User: The target is a DUF3617 family protein from Alphaproteobacteria. Where does this 80-residue minibinder sit on it?

Target sequence: MLSFRVVMFTAVVAAAAWTPVRAHAESRAQASAALLPLSDQDEWSTQETGCTSTFAVGGHDYLQLVGTELLLRDQQGLHSCRLTTVATEDLEIGRGTVSCSGYRLRIRSSGKATSNPASDSSSRRAVLTIDRAGVATSMRGIWGVAC

Starting binder: MLSKEETFKEFQKLADYDFSDELVEFLLFLAEKILERLEQMDPDDPRLREIVKYYIDIFEAFIEFLKKYRRMKRMKRQRQ

Folding the sequences together gives this model.
């Protein structure tokens, strides 16, 4: 029987090398907690069906909305939030803020939509504003919708 | 028998394959036609009714998978 257990030793050594900045980074990360990209596995986990909306930066999705289920990820993991229909509409048109797991979110269009009727999809440039614990940040990206 | 949700999860294992748009649209068209025919069936035999319901669940789950696969593929292209 062949064993590859020796190969696993190298992964442990890398984790010990970056303790020097942890305390300082944790303080600033908590105050400005940033979203992490969603994985494909995260996006397949939604319980809803129907049109899918995403906010993407540099080819990475940071929000997914299907029906009334909003997904986002941070250092604590994946968060799933059930929105009201009104809150869903407000998020998409940039009216008011929407809450999910302590984040307040707003998406505002920054350009014209590009539609593809053949694939029942559209996209537009947008700015995502993220507020947590009184600290607001913005991400410039693409708000896409596909049905 | 698997539930519709469990059946969807089994189909979800196919998501790693790169299916062409033409194949996905063909399978959607075919599956929706078969589901329509299944929903029109009204057999008298209770055993046949359960079999028909089971196949309705399978085709509903497959259609749901194909639609989600198509949406995710469309989203990835829009990010380009």
């Amino acid at each position: 029987m062949l064993s590859f257990r020796v190969v696993m030793f190298t992964a442990v050594v890398a984790a010990a090398a970056w303790t020097p900045v942890r305390a300082h980074a944790e303080s600033r990360a908590q105050a400005s907690a940033a979203l992490l990209p969603l994985s494909d596995q995260d996006e397949w986990s939604t319980q809803e069906t129907g049109c899918t909306s995403t906010f993407a930066v540099g080819g990475h999705d940071y929000l997914q909305l299907v029906g009334t289920e909003l997904l986002l990820r941070d250092q604590q993991g994946l968060h799933s939030c059930r929105l009201t229909t009104v809150a869903t509409e407000d998020l998409e048109i940039g009216r008011g803020t929407v809450s999910c797991s302590g984040y307040r979110l707003r998406i505002r269009s920054s350009g014209k939509a590009t539609s593809n009727p053949a694939s029942d999809s559209s996209s537009r440039r947008a700015v995502l504003t993220i507020d947590r614990a009184g600290v607001a940040t913005s991400m410039r990206g693409i708000w896409g919708v596909a049905c | 028998m698997l539930s519709k949700e469990e059946t969807f999860k089994e189909f979800q294992k196919l998501a790693d394959y790169d299916f062409s748009d033409e194949l996905v649209e063909f399978l959607l068209f075919l599956a929706e036609k078969i589901l329509e025919r299944l929903e029109q069936m009204d057999p008298d035999d209770p055993r046949l009714r359960e079999i028909v319901k089971y196949y309705i669940d399978i085709f509903e789950a497959f259609i749901e998978f194909l639609k989600k696969y198509r949406r995710m593929k469309r989203m990835k292209r829009q990010r380009q």

Model: The site spans a target helix bearing Asp40, Glu43 and Trp44, along with neighbouring strands and loops. The binder's third helix lies across it, and its first helix also meets target Trp44. Every structure and outcome here is computed, and none is measured. Each mutant is compared with the parent sequence, meaning the best binder so far.

User: What do p.Lys68Leu, p.Arg71Tyr and p.Gln78Leu do?

Model: This mutant scores below the parent sequence. The original third-helix residues hydrogen-bond to the target: Lys68 to the Glu43 and Trp44 backbone, Arg71 to Gly50 and Thr52, and Gln78 to Ser121. Losing those bonds may matter, but the mutant cannot be placed reliably.

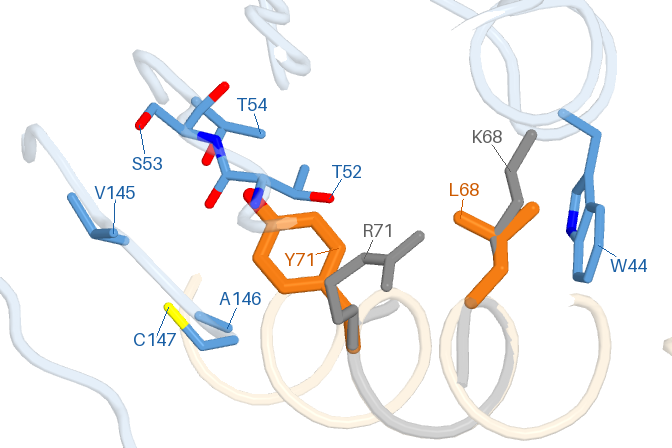
Replacements p.Arg71Tyr and p.Lys68Leu are overlaid on the parent pose, with old side chains gray, new ones orange, and target residues, including Trp44 and Thr52, blue. Each close-up shows one of several predicted models, with close polar atoms joined by dashes; the text follows the consensus of the predictions, so the two can differ.

User: What about p.Gln12Trp, p.Ala15Met and p.Arg79Lys?

Model: They are expected to hurt. Binder Gln12 and Ala15 touch target Trp44, while Arg79 forms a salt bridge with target Asp61. Larger first-helix residues might crowd the tryptophan, though the new arrangement is uncertain.

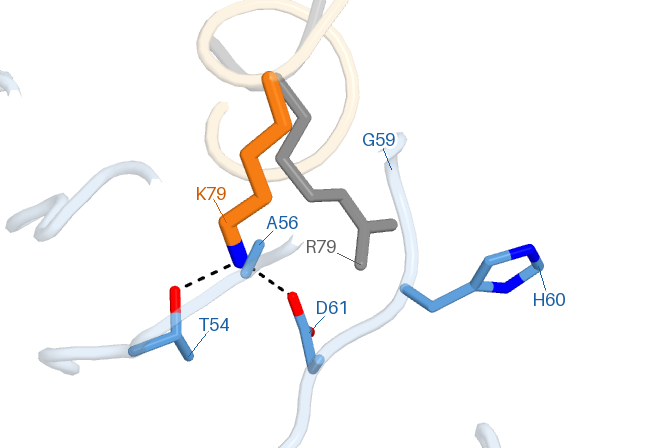
Replacement p.Arg79Lys appears with target Thr54, Ala56 and Asp61.

User: And p.Phe65Leu, p.Tyr69Leu and p.Arg79Glu?

Model: These are predicted to diminish binding. No dependable pose emerges, but removing two rings from target Trp44 and bringing an acid toward target Asp61 are plausible costs.

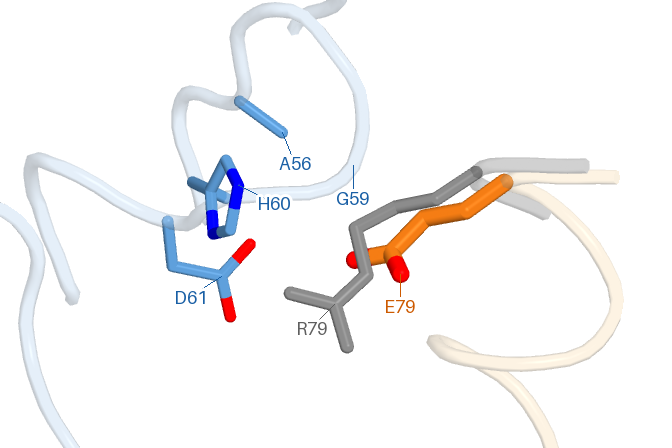
Replacement p.Arg79Glu is overlaid on the parent pose near target Ala56 and Asp61.

User: How do p.Thr7Asn, p.Gln12Glu and p.Met72Arg fare?

Model: They score about level with the parent sequence, which stays. Positions 12 and 72 still touch target Trp44, and position 7 remains off the interface. Arg72 adds salt bridges to target Asp40 and Glu43, perhaps offset by lost hydrogen bonds from binder Lys68 and Arg71.

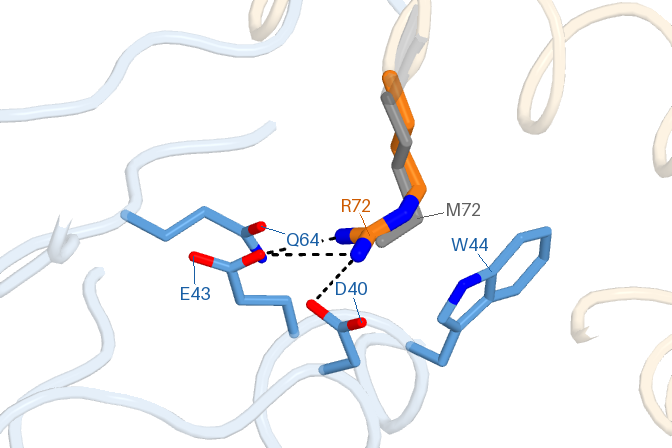
Replacement p.Met72Arg appears with target Asp40, Glu43 and Trp44.

User: What happens with p.Lys68Gln, p.Arg71Tyr and p.Met75Arg?

Model: The mutant scores below the parent sequence. Binder Met75 lies against target Gly144, Val145 and Ala146, a patch that probably suits a charge poorly. Arg71's hydrogen bonds are also at risk, but the new contacts are unresolved.

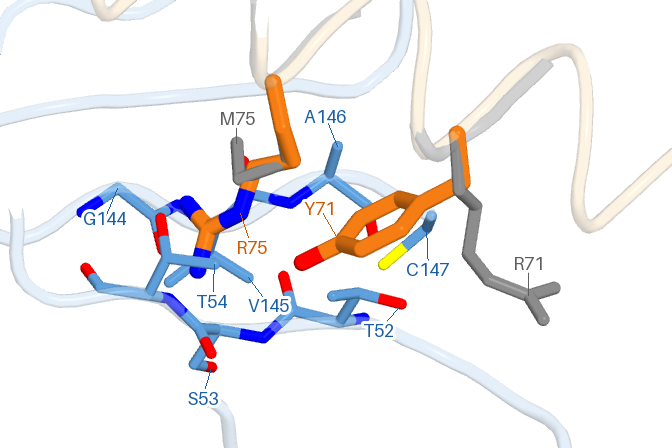
Replacements p.Arg71Tyr and p.Met75Arg are overlaid on the parent pose near target Thr52 and Ala146.

User: What about p.Ala15Ser, p.Phe59Tyr, p.Arg74Phe and p.Met75Leu?

Model: Together they are predicted to boost binding, and all enter the parent sequence. Phe74 rests on target Ser119 without arginine's backbone hydrogen bonds. Leu75 keeps methionine's nonpolar patch, trading target Thr54 for Thr52. Ser15 still meets target Trp44, and position 59 makes no steady contact. Nonpolar packing may improve, but the pose shifts and no replacement is isolated.

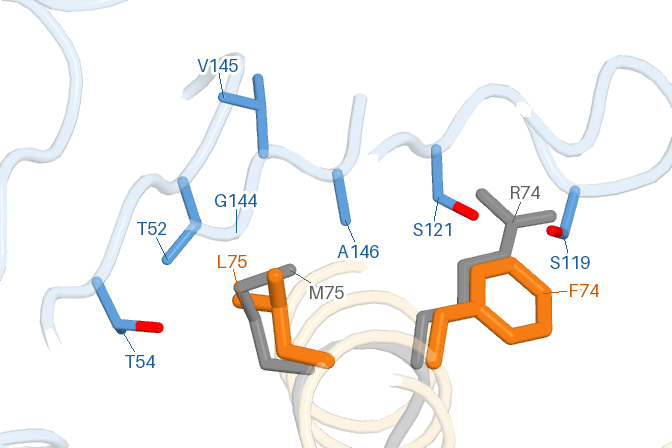
Replacements p.Met75Leu and p.Arg74Phe appear with target Thr52, Ser119 and Val145.

User: And p.Phe8Met, p.Phe65Met, p.Lys68Arg and p.Phe74Ser?

Model: Little change is predicted, so the parent sequence stays. In a shifted pose, Arg68 bonds to the target backbone at Trp44, Thr46 and Glu48 instead of Glu43. Met65 retains target Trp44, Met8 loses it, and Ser74 only grazes the target, so gains and losses may cancel.

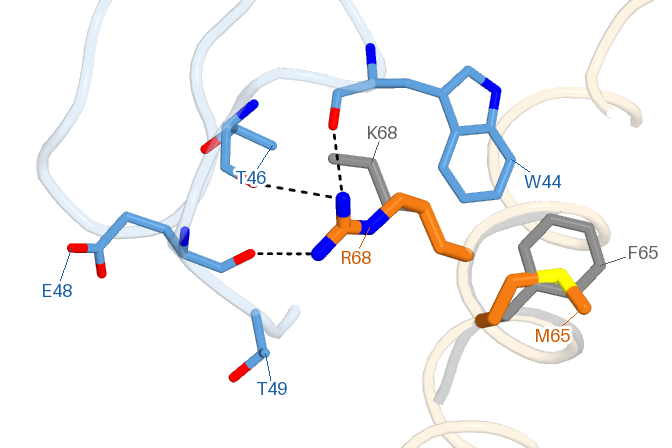
Replacements p.Lys68Arg and p.Phe65Met appear near target Trp44 and Thr46, with the old binder overlaid on the new pose.

User: What does p.Arg71Lys do alone?

Model: It scores about the same and is not kept. Lysine preserves the bond to the target's Gly50 backbone and contact with its Ala146 and Cys147. The bond to target Thr52 disappears, suggesting it is dispensable here.

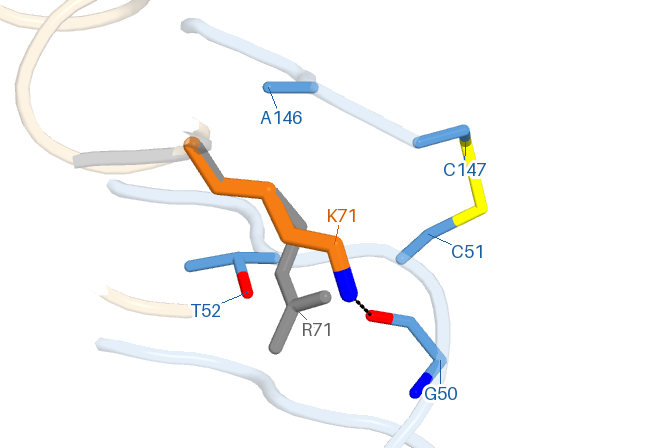
Replacement p.Arg71Lys appears with target Gly50, Thr52 and Cys147.

User: And p.Glu64Asn?

Model: It is expected to help, and joins the parent sequence. Both side chains touch target Thr49, where a shorter, neutral one may fit better. The benefit could also be indirect: binder Phe8 now reaches target Gln47, and Arg79 hydrogen-bonds to target Thr54.

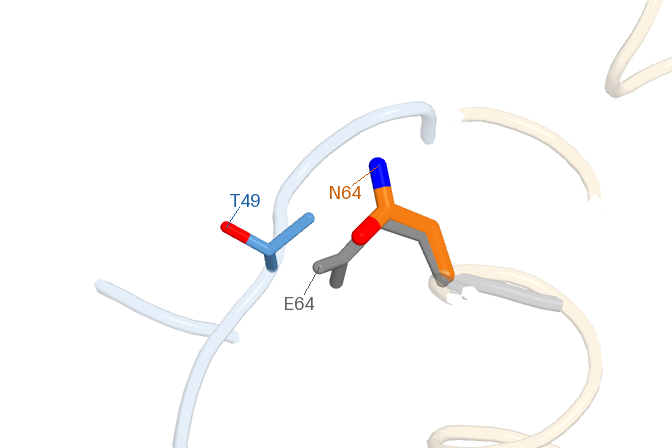
Replacement p.Glu64Asn appears beside target Thr49, with the old binder overlaid on the new pose.

User: How about p.Gln12Arg, p.Lys68Phe and p.Met72Arg?

Model: This mutant scores above the parent sequence and takes its place. Phe68 exchanges a backbone hydrogen bond for broad contact with target Glu43, Trp44, Thr46 and Gln64. Arg72 pairs with target Asp40 and Glu43 where methionine only brushes the surface, while Arg12 keeps glutamine's contacts. Since Arg72 also occurs in a neutral mutant, its value may depend on its neighbours.

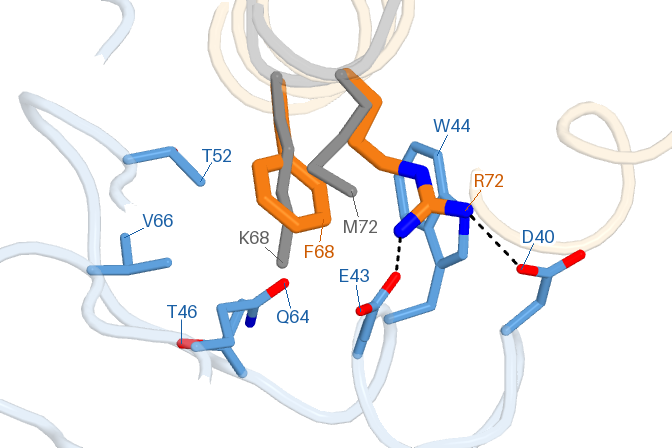
Replacements p.Lys68Phe and p.Met72Arg appear with target Asp40, Glu43 and Trp44.

User: What follows from p.Arg12Leu, p.Arg71Trp and p.Gln78Asn?

Model: They are predicted to diminish binding sharply. All three original residues hydrogen-bond to the target, and tryptophan may be too bulky between target Thr52 and Ala146. Without a trustworthy pose, that remains conjecture.

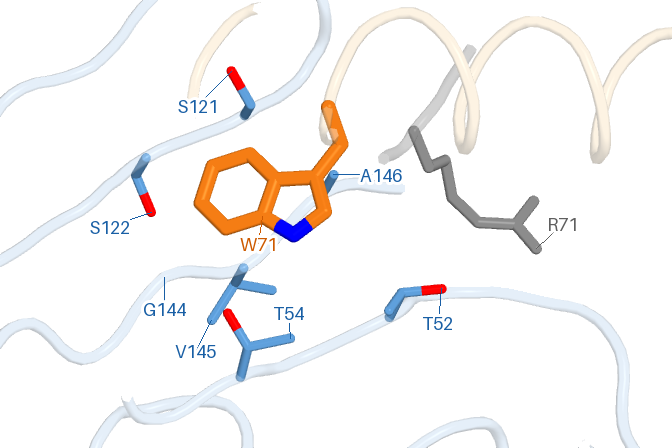
Replacement p.Arg71Trp appears with target Thr52, Ser121 and Ala146.

User: And p.Ser15Ile, p.Arg71Val and p.Arg72Lys?

Model: These are expected to hurt. Ile15 still touches target Trp44, but Val71 cannot make arginine's bonds to target Gly50 and Thr52. Lys72 keeps target Glu43, swaps its Asp40 for Asp61 and leaves its Trp44. Either third-helix change could contribute.

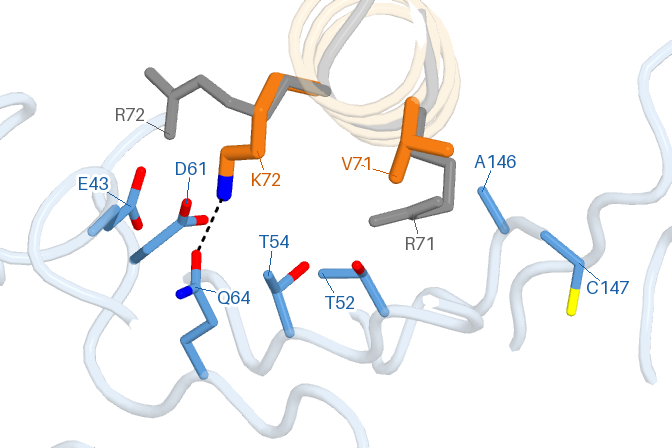
Replacements p.Arg71Val and p.Arg72Lys appear with target Glu43, Thr52 and Asp61.

User: What about p.Thr7Ile, p.Leu30Glu and p.Asp44Lys?

Model: The mutant scores above the parent sequence, and all three carry forward. They sit in the binder's first helix, second helix and a loop, respectively. None steadily touches the target before or after, so contacts do not explain the gain.

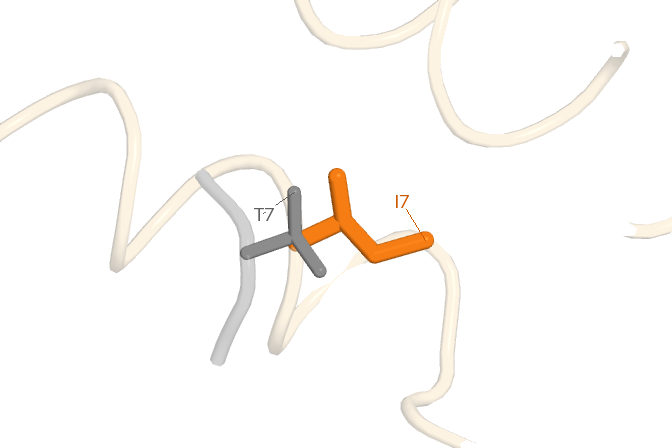
Replacement p.Thr7Ile is shown with no target residue close enough to draw.

User: How do p.Tyr69Phe, p.Arg72Glu and p.Arg79Tyr fare?

Model: They score far below the parent sequence. The two arginines supply salt bridges to target Asp40, Glu43 and Asp61, and Glu72 probably adds repulsion. Position 69, beside target Trp44, loses only a hydroxyl. The mutant's placement is uncertain.

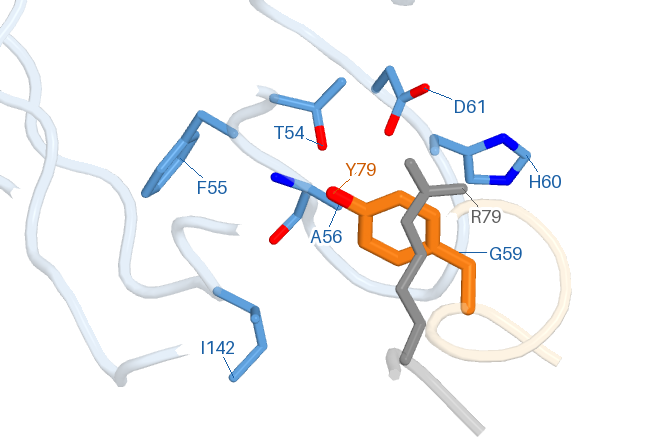
Replacement p.Arg79Tyr is overlaid on the parent pose near target Thr54, Ala56 and Asp61.

User: And p.Arg71Phe, p.Phe74His and p.Gln78Asn?

Model: This set is predicted to diminish binding. Phe71 preserves the packing but forfeits hydrogen bonds to target Gly50 and Thr52. His74 gains a bond to the target's Ser119 backbone and Asn78 keeps one to its Ser121, apparently without compensating.

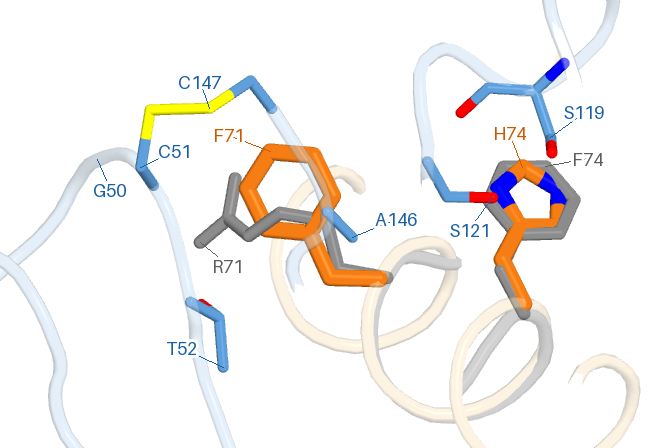
Replacements p.Arg71Phe and p.Phe74His appear with target Gly50, Thr52 and Ser119.

User: What do p.Phe65Tyr, p.Phe68Met and p.Arg79Lys do?

Model: They are expected to hurt greatly. Tyr65 stays on target Trp44, but Met68 loses the ring's contacts with target Glu43, Thr52 and Gln64. Lys79 keeps the salt bridge without the bond to target Thr54. Both losses may count.

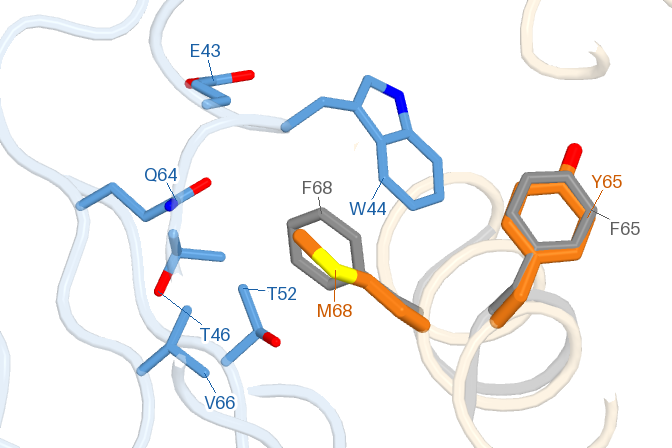
Replacements p.Phe68Met and p.Phe65Tyr appear with target Glu43, Trp44 and Thr46.

User: What about p.Arg12Pro, p.Asn64Asp and p.Arg79Lys?

Model: The mutant scores far below the parent sequence. Pro12 loses the bond to the target's Trp44 backbone and may distort the first helix, whose Phe8 also leaves that tryptophan. Asp64 restores a negative charge beside target Thr49, and Lys79 again misses target Thr54.

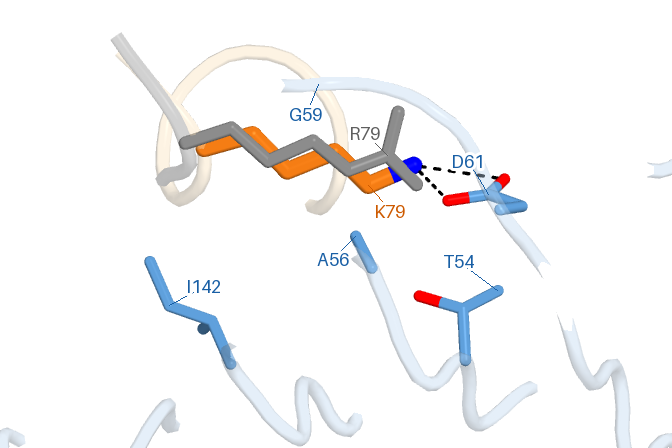
Replacement p.Arg79Lys appears with target Thr54, Ala56 and Asp61.

User: And p.Arg12Glu, p.Phe68Glu and p.Lys76Arg?

Model: These are predicted to diminish binding substantially. The pose shifts, Glu12 loses the bond to target Trp44, and Glu68 gives up broad packing while bonding to target Gly50. Arg76 gains a salt bridge to target Asp40 as binder Arg72 loses it. Extra acids probably suit this acidic region poorly.

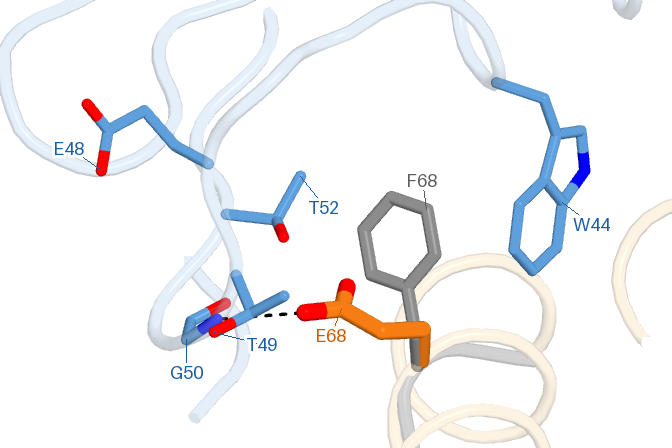
Replacement p.Phe68Glu appears near target Trp44, Thr49 and Gly50, with the old binder overlaid on the new pose.

User: Which design is best overall?

Model: It carries p.Thr7Ile, p.Gln12Arg, p.Ala15Ser, p.Leu30Glu, p.Asp44Lys, p.Phe59Tyr, p.Glu64Asn, p.Lys68Phe, p.Met72Arg, p.Arg74Phe and p.Met75Leu. It scores far above the start, with a confidently predicted interface.

Best binder: MLSKEEIFKEFRKLSDYDFSDELVEFLLFEAEKILERLEQMDPKDPRLREIVKYYIDIYEAFINFLKFYRRRKFLKRQRQ

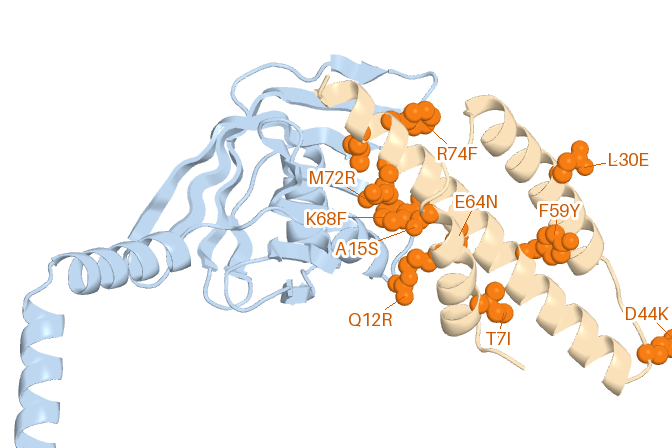
The whole complex shows the target in pale blue and the binder in pale orange, with side chains that differ from the start as orange spheres.

User: What does this target want from a binder?

Model: The predictions favor surrounding target Trp44 with rings, from binder Phe8, Phe65, Phe68 and Tyr69, plus a hydrogen-bond donor at position 12. They favor arginines at 72 and 79, facing the target's Asp40, Glu43 and Asp61, and arginine or lysine at 71 to reach its Gly50 backbone. Neutral Asn64, nonpolar Phe74 and Leu75, and polar Gln78 complete the binder's main contact helix.

They disfavor acids at binder positions 64, 68, 72 and 79, aromatic residues or valine at 71, lysine at 79, and proline at 12. Only the benefit of Asn64 and the tolerance of Lys71 rest on single replacements; the other preferences are inferred from combinations.